# A minibinder against a phenylacetic acid degradation protein

Our target was a phenylacetic acid degradation protein from Bacillaceae, possibly just one domain of it.

Target sequence: MTVKYATLEERFNASPFFAHLGFKLLQGDKDGIVLELPIKKHLINTNGTVHGGVYATMLDNIMSISVRDVVNKDIVTVNLNVNYFAAIQKGVLIGKAKILQQGYRIVTCEGEVTNEEGDVLAKATGVFKVKHSTGG

The site was a surface of neighbouring strands, mixing polar and hydrophobic side chains, with a loop at one edge. Against it lay a minibinder with two helices and a connecting loop.

Starting design: DKKDLTLEEQLDAQRMLNMIQAILRLMENDDDDGDFTEEDYQLVQNLFQEFEEKYGEAFYLFLN

Predicted complex (target, then binder):
């Protein structure tokens, strides 16, 4: 019996590392896939703001999840380009992604991380390669 | 009158160029899953066209 994840939330939870960090994946009809991360002590650098790596991780995950949902195949991140606009110390980080174009082997995507009020904290674009290799 | 690019527009243009460059490099070097298809080439063409439409005149001067 092959293990199949029934929802995107279940597929994300197969990553104990991200669950441990406190990520919460929401899948809604109106807003699509949303990634939330309550800001906690372990995410804060010595300057009292969220580590830049947290934003990059959120963006890669929300974009990868969104692409995998569309293509339903394994993917590889080819390129991630992130810009950071603002620092934050508390609240909830909200990540969203949008597929820009879908080719056969290539998918382009954009993502952003906001606070609860919609202020943009980081933006990214991503290029993903789709693995079509099945042995036949 | 055309305006100079804002900082946000400059960053967006740079992200678009970085995407295009990453895809072109992938197409030139990657052969482990078979050939790229017309859908993939059209995707790249669309990106070039979008970049030119949004930023061609202003960003062209910046690049040269």
């Amino acid at each position: 019996m092959t293990v199949k994840y029934a929802t995107l939330e279940e597929r994300f939870n197969a990553s104990p590392f991200f669950a441990h960090l406190g990520f919460k994946l929401l899948q809604g009809d109106k807003d699509g896939i949303v990634l939330e991360l309550p800001i906690k002590k372990h995410l804060i650098n010595t300057n009292g703001t969220v580590h830049g790596g947290v934003y990059a991780t959120m963006l890669d995950n929300i974009m990868s999840i969104s692409v995998r949902d569309v293509v339903n195949k394994d993917i590889v991140t080819v390129n991630l380009n992130v810009n950071y606009f603002a620092a934050i110390q508390k609240g909830v980080l909200i990540g969203k992604a949008k597929i820009l174009q879908q080719g056969y082997r290539i998918v382009t995507c954009e993502g952003e991380v906001t606070n609860e009020e919609g202020d943009v904290l980081a933006k990214a674009t991503g290029v993903f390669k789709v693995k079509h290799s099945t042995g036949g | 009158d055309k305006k100079d690019l804002t900082l946000e527009e400059q960053l967006d243009a740079q992200r678009m160029l970085n995407m295009i460059q990453a895809i072109l490099r992938l197409m030139e070097n990657d052969d482990d899953d078979g050939d790229f298809t017309e859908e993939d080439y059209q995707l790249v063409q669309n990106l070039f066209q979008e970049f030119e439409e949004k930023y061609g005149e202003a960003f062209y001067l910046f690049l040269n």

The binder had 64 residues, so any higher residue number belongs to the target. Its first helix ran across the strands, from the target's F85 towards V127 and K129. Its connecting loop and second helix met the target's G103, Y104 and R105 loop and the flanking Q101 and I106.

Every structure and outcome here came from a prediction model, with nothing measured at the bench. A script chose the edits. Each candidate was built on the working design, the best so far, and replaced it only by outperforming it.

## The connecting loop and the first helix

We began with F36Q, which underperformed in silico by a wide margin. In the binder's loop, F36 had rested against the target's R105 and I106. With glutamine there, the model could not settle on a complex. A flat aromatic ring suits both an arginine side chain and a hydrophobic isoleucine, and a polar amide was probably a poor substitute.

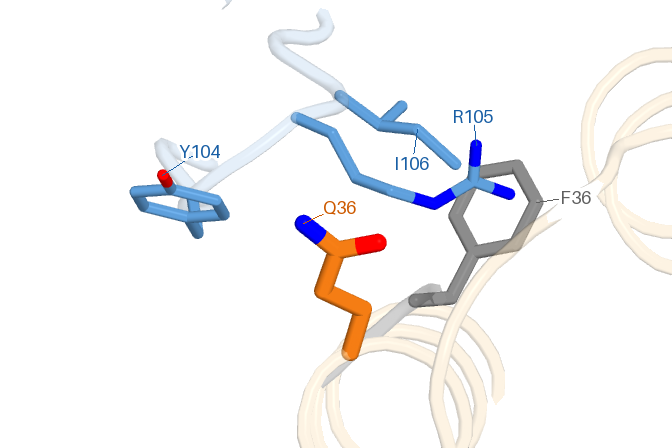
F36Q beside the target's Y104, R105 and I106, with the old side chain gray, the new one orange and target residues blue. The close-ups each come from a single predicted structure, whose polar contacts are dashed; the text follows the consensus of the predictions, so the two can differ.

Next came R15M + G34V + F36M + L47I, which was predicted to bind worse. The binder's R15 had hydrogen bonded to the target's N83, G34 had made a backbone hydrogen bond with R105, and F36 had supplied its ring, while L47 only grazed Q101 and T108. Methionine cannot reproduce arginine's hydrogen bonding, and valine restricts a loop more than glycine does. With no reliable placement for this candidate, though, we could not apportion blame.

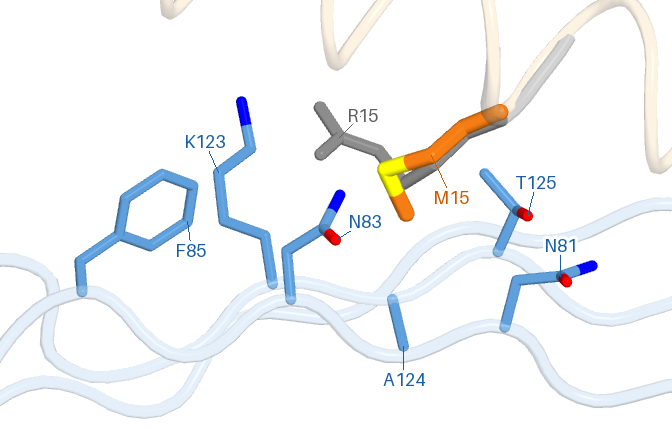
R15M among the target's N81, N83, F85, K123, A124 and T125.

I23V + F48L strongly outperformed the starting design in silico and became the working design. In the first helix, valine kept isoleucine's hydrophobic contacts with the target's I106 and V127. Position 48, in the second helix, had no lasting hold on the target either way. Elsewhere, the binder's R15 gained a backbone hydrogen bond with T125, and L26 reached I106. Smaller side chains may have let the helices settle differently, but neither edit could be credited alone.

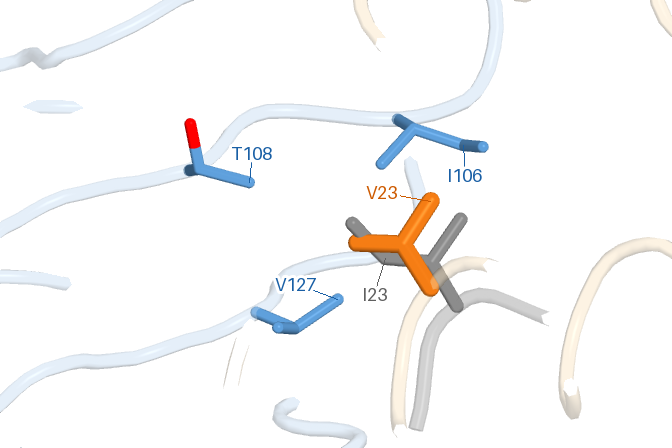
I23V near the target's I106, T108 and V127.

M16H was predicted to bind better, and we carried it forward. Methionine at this first-helix position had made no consistent contact. Histidine hydrogen bonded to the target's E110 and lay against T125. Its ring can donate a hydrogen bond to a carboxylate while offering a flat face to a neighbour, which plausibly explained the gain.

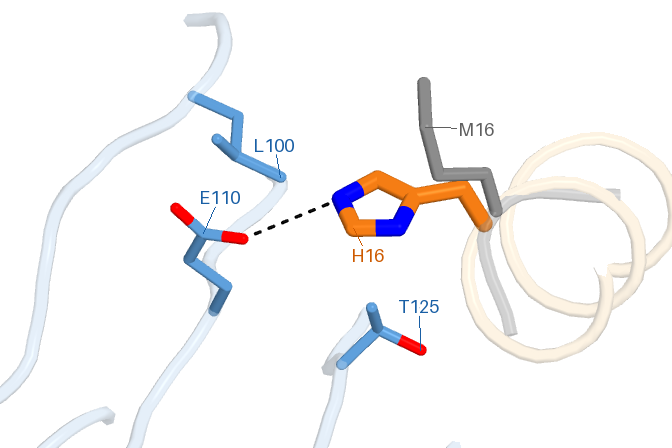
M16H with the target's L100, E110 and T125.

## The second helix and its surroundings

L43A made no appreciable difference in silico, so the working design stood. In the second helix, leucine had touched the target's Q101, Q102, G103 and I106, whereas alanine merely brushed the stretch from Q101 to G103. The binder's D40 lost its packing against I106, but L47 came to rest on T108, perhaps compensating. A side chain could evidently be well surrounded and still be dispensable.

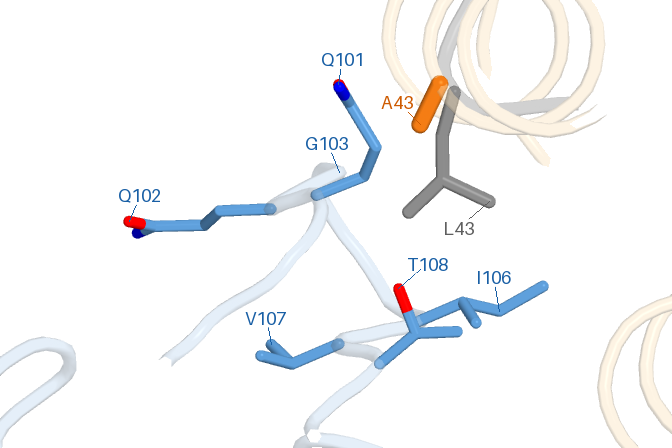
L43A alongside the target's Q101, Q102, G103, I106 and T108.

With F36Y + T37Y, predicted binding was again about the same, and neither edit was kept. In the binder's loop, Y36 preserved the contacts with the target's R105 and I106, and Y37 met Y104 as threonine had. The binder's D32 gained a salt bridge with K129, and D33 a backbone hydrogen bond with R105, without net benefit. Set beside F36Q, this suggested that position 36 tolerated a polar group provided the ring remained.

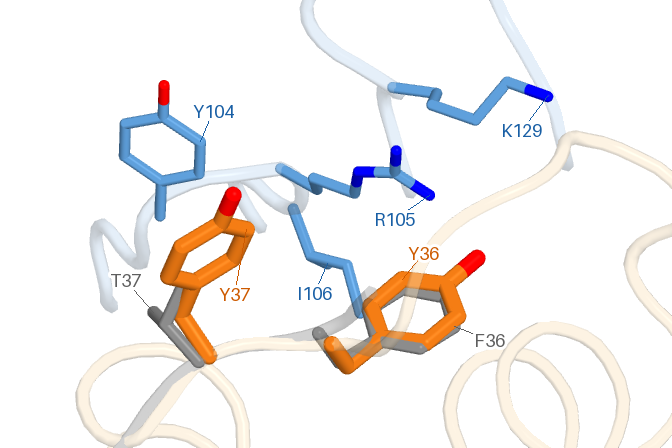
F36Y + T37Y near the target's Y104, R105, I106 and K129.

M19R + E39R was far less likely to bind, by the model. The binder's M19 had nestled among the target's L100, T108, T125 and V127, and E39 had lain against G103 and Y104. No trustworthy complex emerged. Burying a charge in the largely nonpolar setting of position 19 would be costly, and R39 could have been repelled by the target's R105, though these possibilities were not separated.

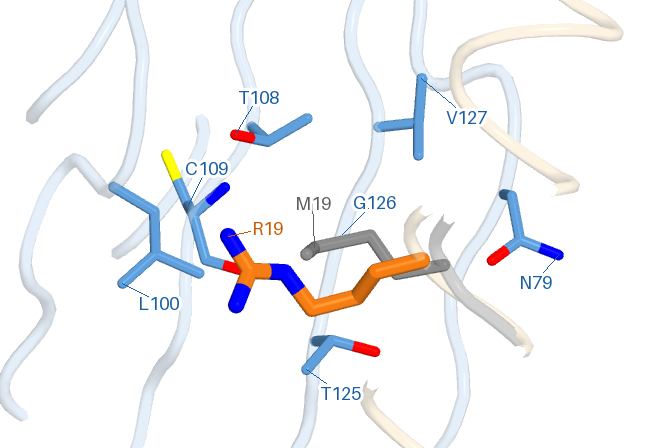
M19R, with the variant laid onto the earlier design's pose, among the target's L100, T108, T125 and V127.

E8D + L17A + L43A + L63F outperformed the working design in silico and took its place. In the first helix, D8 just skimmed the target's F85, while positions 17 and 63 made no regular contact before or after. A43 touched only Q101, and the binder's L47 again gained T108. Since L43A alone had been neutral, the benefit presumably involved the other edits or the combination. The contacts did not explain it.

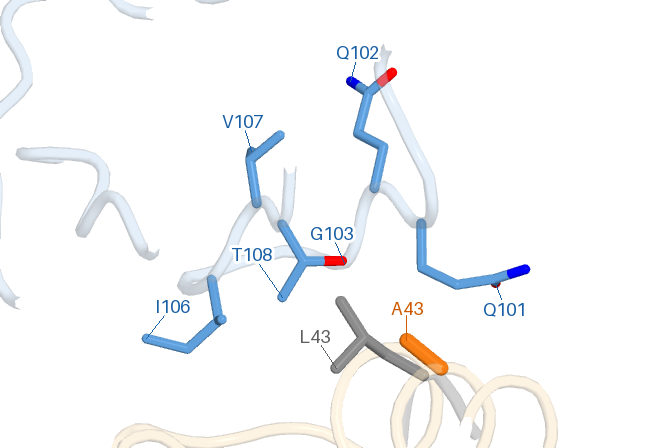
L43A facing the target's Q101, Q102, G103, I106 and T108.

E53A left the binder about as likely to bind, by the model, and was not adopted. Neither side chain at this second-helix position engaged the target. Some distant contacts shifted, with the binder's D12 gaining a salt bridge to K123 and L11 losing N83, but the prediction hardly responded.

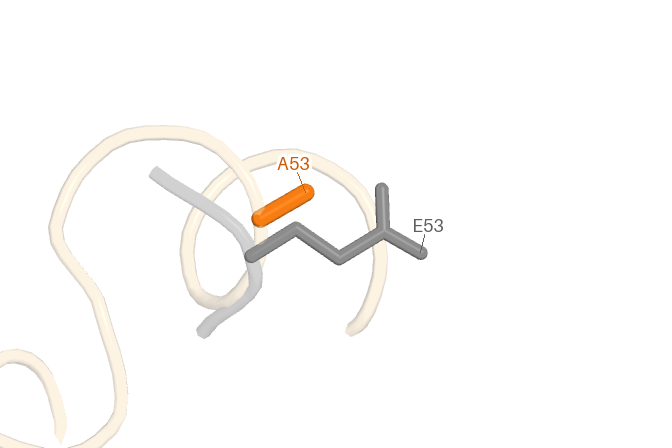
E53A, with no target residue close enough to be drawn.

## The central strands and the target's loop

L11F + M19F + A22Q + D35Q was predicted to bind worse. The binder's F11 kept leucine's contacts with the target's N83 and F85. F19 gave up L100 but reached G126 and V127, Q22 traded alanine's contact with N79 for a hydrogen bond to N81, and Q35 made a backbone hydrogen bond with R105. Meanwhile, R15 lost its hydrogen bonds with N83 and T125. The added bulk may have nudged the first helix out of position, although no single edit was implicated.

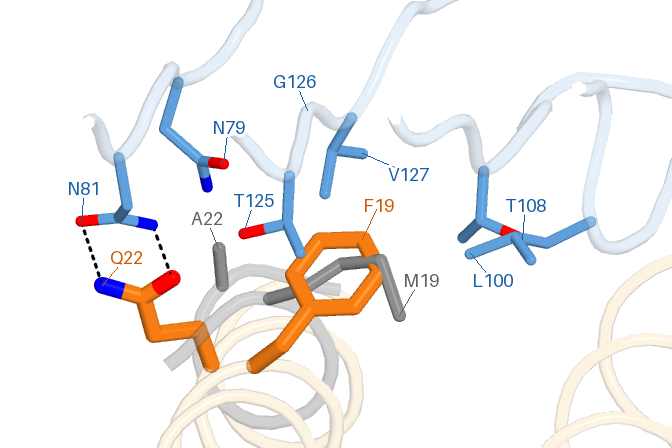
M19F + A22Q over the target's N79, N81, L100, T108, T125 and V127.

E39Q + D40T underperformed badly in silico. Near the start of the second helix, D40 had hydrogen bonded to the backbone of the target's Y104, R105 and I106. A carboxylate is well suited to gathering backbone NH groups along such a turn. Threonine made no sustained contact, and the binder's T37 also let go of Y104. Q39 found its own hydrogen bond to the Y104 backbone, but that did not make up the difference.

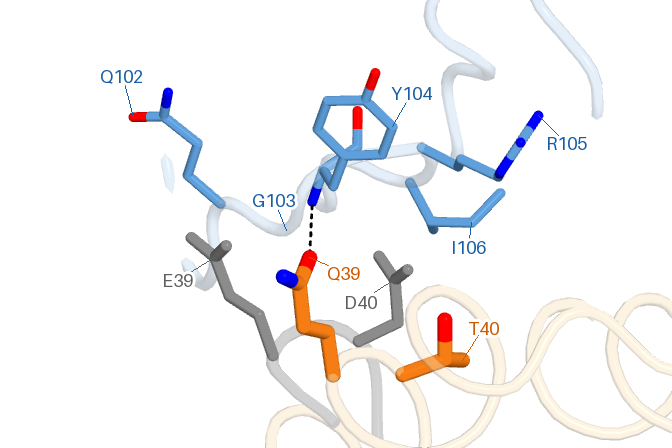
E39Q + D40T at the target's Q102, G103, Y104, R105 and I106.

D40A, on its own, was less likely to bind, by the model. Alanine could not hydrogen bond to the target's loop through its side chain and only grazed I106. The binder's V23 and L26 lost I106 too, while L26 and F36 picked up K129 and D33 formed a salt bridge with R105. This isolated edit suggested that the aspartate helped position the whole binder.

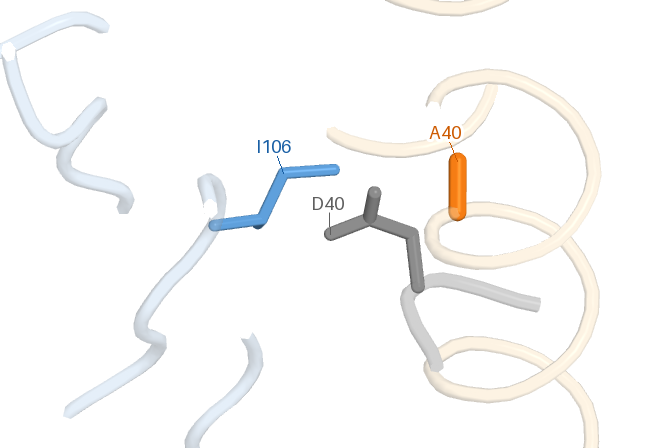
D40A, with the old binder laid onto the new pose, beside the target's I106.

D40Y + L47I was predicted to bind much worse. Tyrosine leaned on the target's I106 but made none of aspartate's hydrogen bonds, and I47 lost leucine's contacts with Q101 and T108. The binder's D30 and D32 formed salt bridges with R105, which did not rescue it. A large ring apparently could not replace the compact carboxylate, though the change in branching at position 47 may also have hurt.

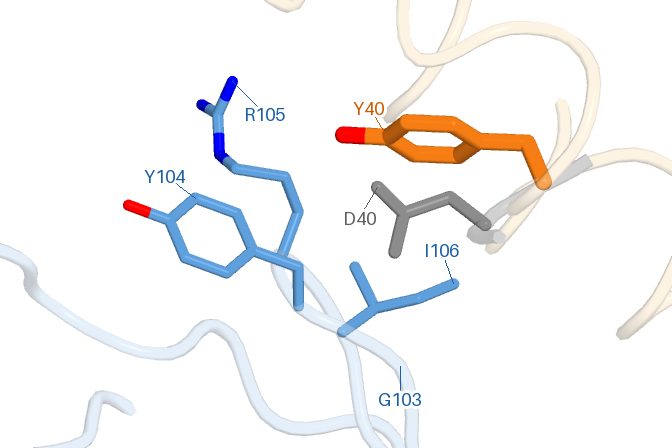
D40Y against the target's G103, Y104, R105 and I106.

## The first helix along the sheet

N18Q performed about the same in silico, leaving the working design unchanged. The binder's asparagine had hydrogen bonded to the target's N81, whereas the longer glutamine made only glancing contact. R15 moved against N81, and D12 gained a salt bridge with K123. Either the original hydrogen bond mattered little or these shifts offset its loss.

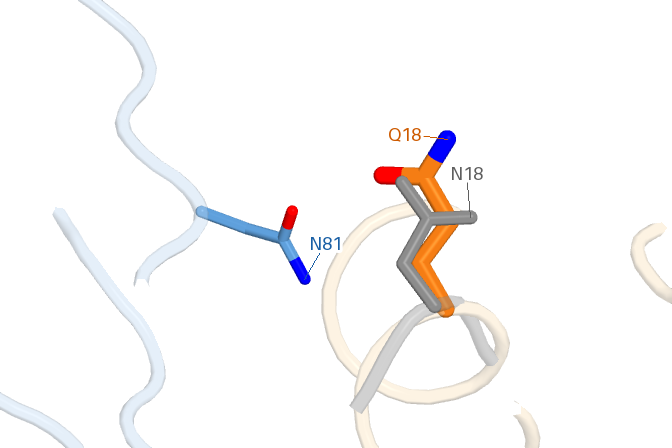
N18Q next to the target's N81.

R15D + D40F + A43T + N46Y was far less likely to bind, by the model, which found no convincing arrangement for the pair. These edits removed the side chains through which the binder's R15 hydrogen bonded to the target's N83, D40 to the loop backbone, and N46 to Q101. They also enlarged A43, beside Q101. Disturbing polar contacts on both helices probably overwhelmed the interface, but the individual costs stayed unknown.

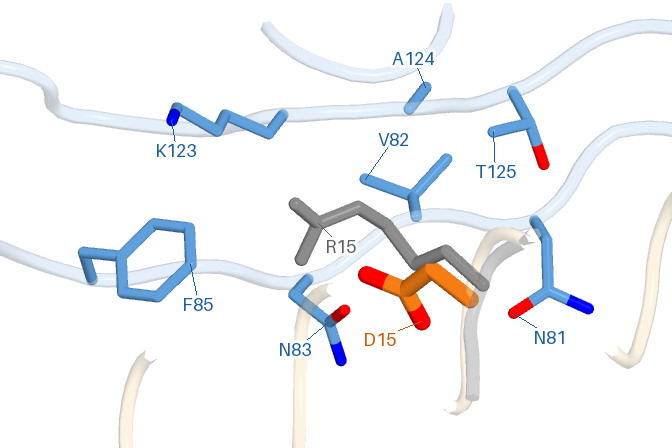
R15D, with the variant laid onto the earlier design's pose, near the target's N81, N83, K123, A124 and T125.

For V23L, the model predicted essentially unchanged binding, and valine stayed. Leucine met the same target residues, I106 and V127. The binder's L26 lost I106, while D40 gained packing there and L47 reached L100. This hydrophobic patch seemed to accept more than one aliphatic shape, which cautioned against attributing the earlier gain from I23V + F48L simply to valine's small size.

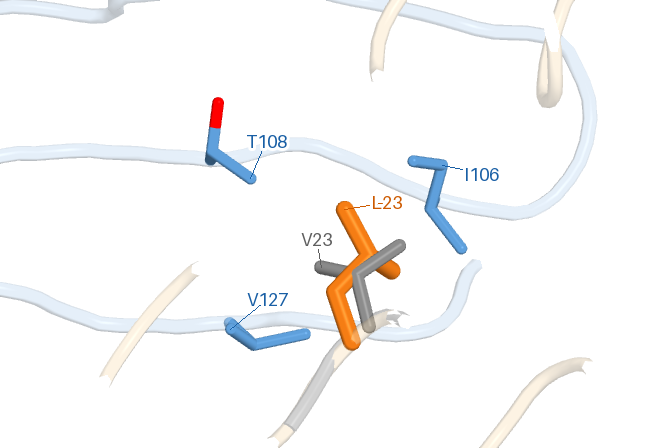
V23L by the target's I106, T108 and V127.

R15F + D35L underperformed heavily in silico. Phenylalanine spread across the target's N81, N83, K123, A124 and T125, but without arginine's hydrogen bonds. The binder's L11 lost N83 and F85, and H16 lost its packing against T125. In the loop, L35 gained packing and a backbone hydrogen bond with R105. A rigid nonpolar ring probably fitted this polar patch poorly, even though it removed a positive charge near K123, but D35L could have contributed.

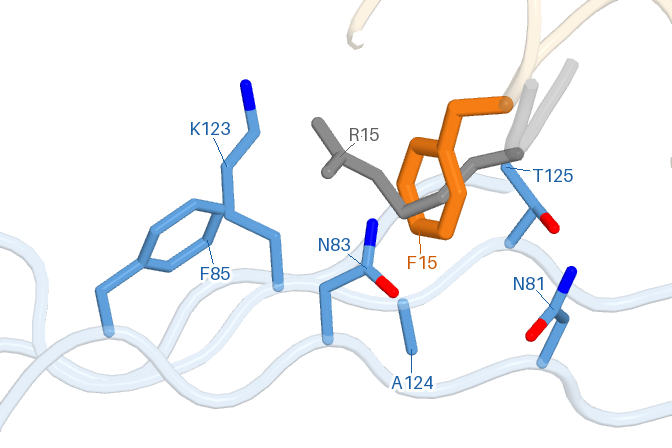
R15F among the target's N81, N83, F85, K123, A124 and T125.

H16M + M27I was predicted to bind worse. Restoring methionine to the binder's first helix removed the hydrogen bond with the target's E110 and left only a faint touch on T125. I27 gained a contact with I106, but the pair still lost ground. That agreed with the earlier benefit of M16H alone.

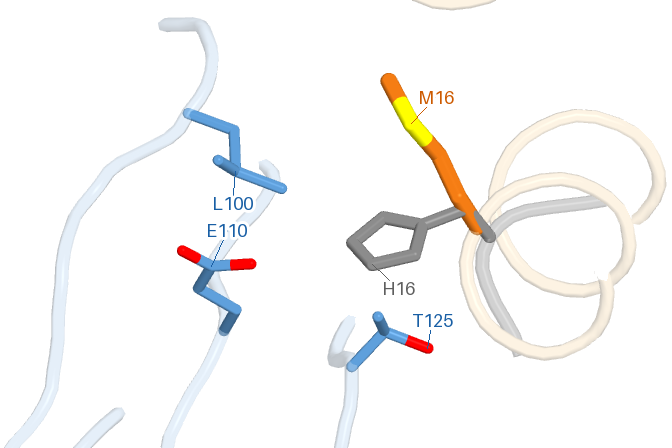
H16M with the target's L100, E110 and T125.

## The interface as a whole

The best design overall carried E8D + M16H + L17A + I23V + L43A + F48L + L63F. It was predicted to bind far better than the starting design, with a confidently modelled interface.

Final design: DKKDLTLDEQLDAQRHANMIQAVLRLMENDDDDGDFTEEDYQAVQNLLQEFEEKYGEAFYLFFN

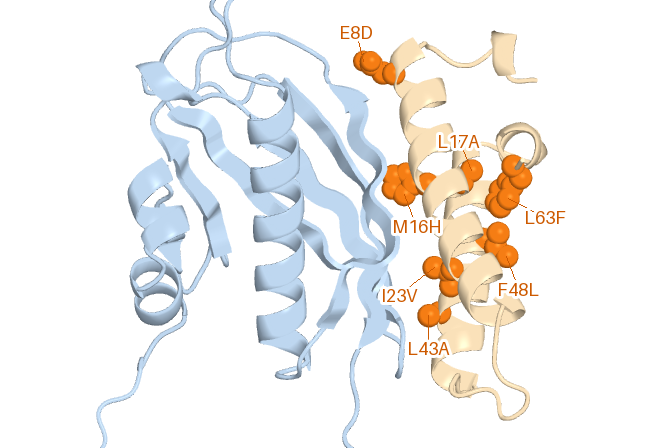
The final complex, with the target pale blue, the binder pale orange and side chains that differ from the start as orange spheres.

So what did this target want from a binder? The predictions favored aspartate at binder position 40, bonding to the backbone of the target's Y104 to I106, an aromatic ring at 36 against R105 and I106, and histidine at 16 facing E110. Each had support from a single edit. Evidence from combined edits also favored arginine at 15 by N83, flexible methionine at 19 among L100, T108 and T125, and, more tentatively, leucine at 47. Position 23 accepted valine or leucine against I106 and V127, position 43 needed no more than alanine, and positions 18 and 53 tolerated the changes tried.

The predictions argued against replacing the aspartate at 40 or putting a polar amide at 36, and, less directly, against losing the arginine at 15 or placing a charge or a bulky ring at 19. New contacts elsewhere repeatedly failed to compensate when those positions were disturbed.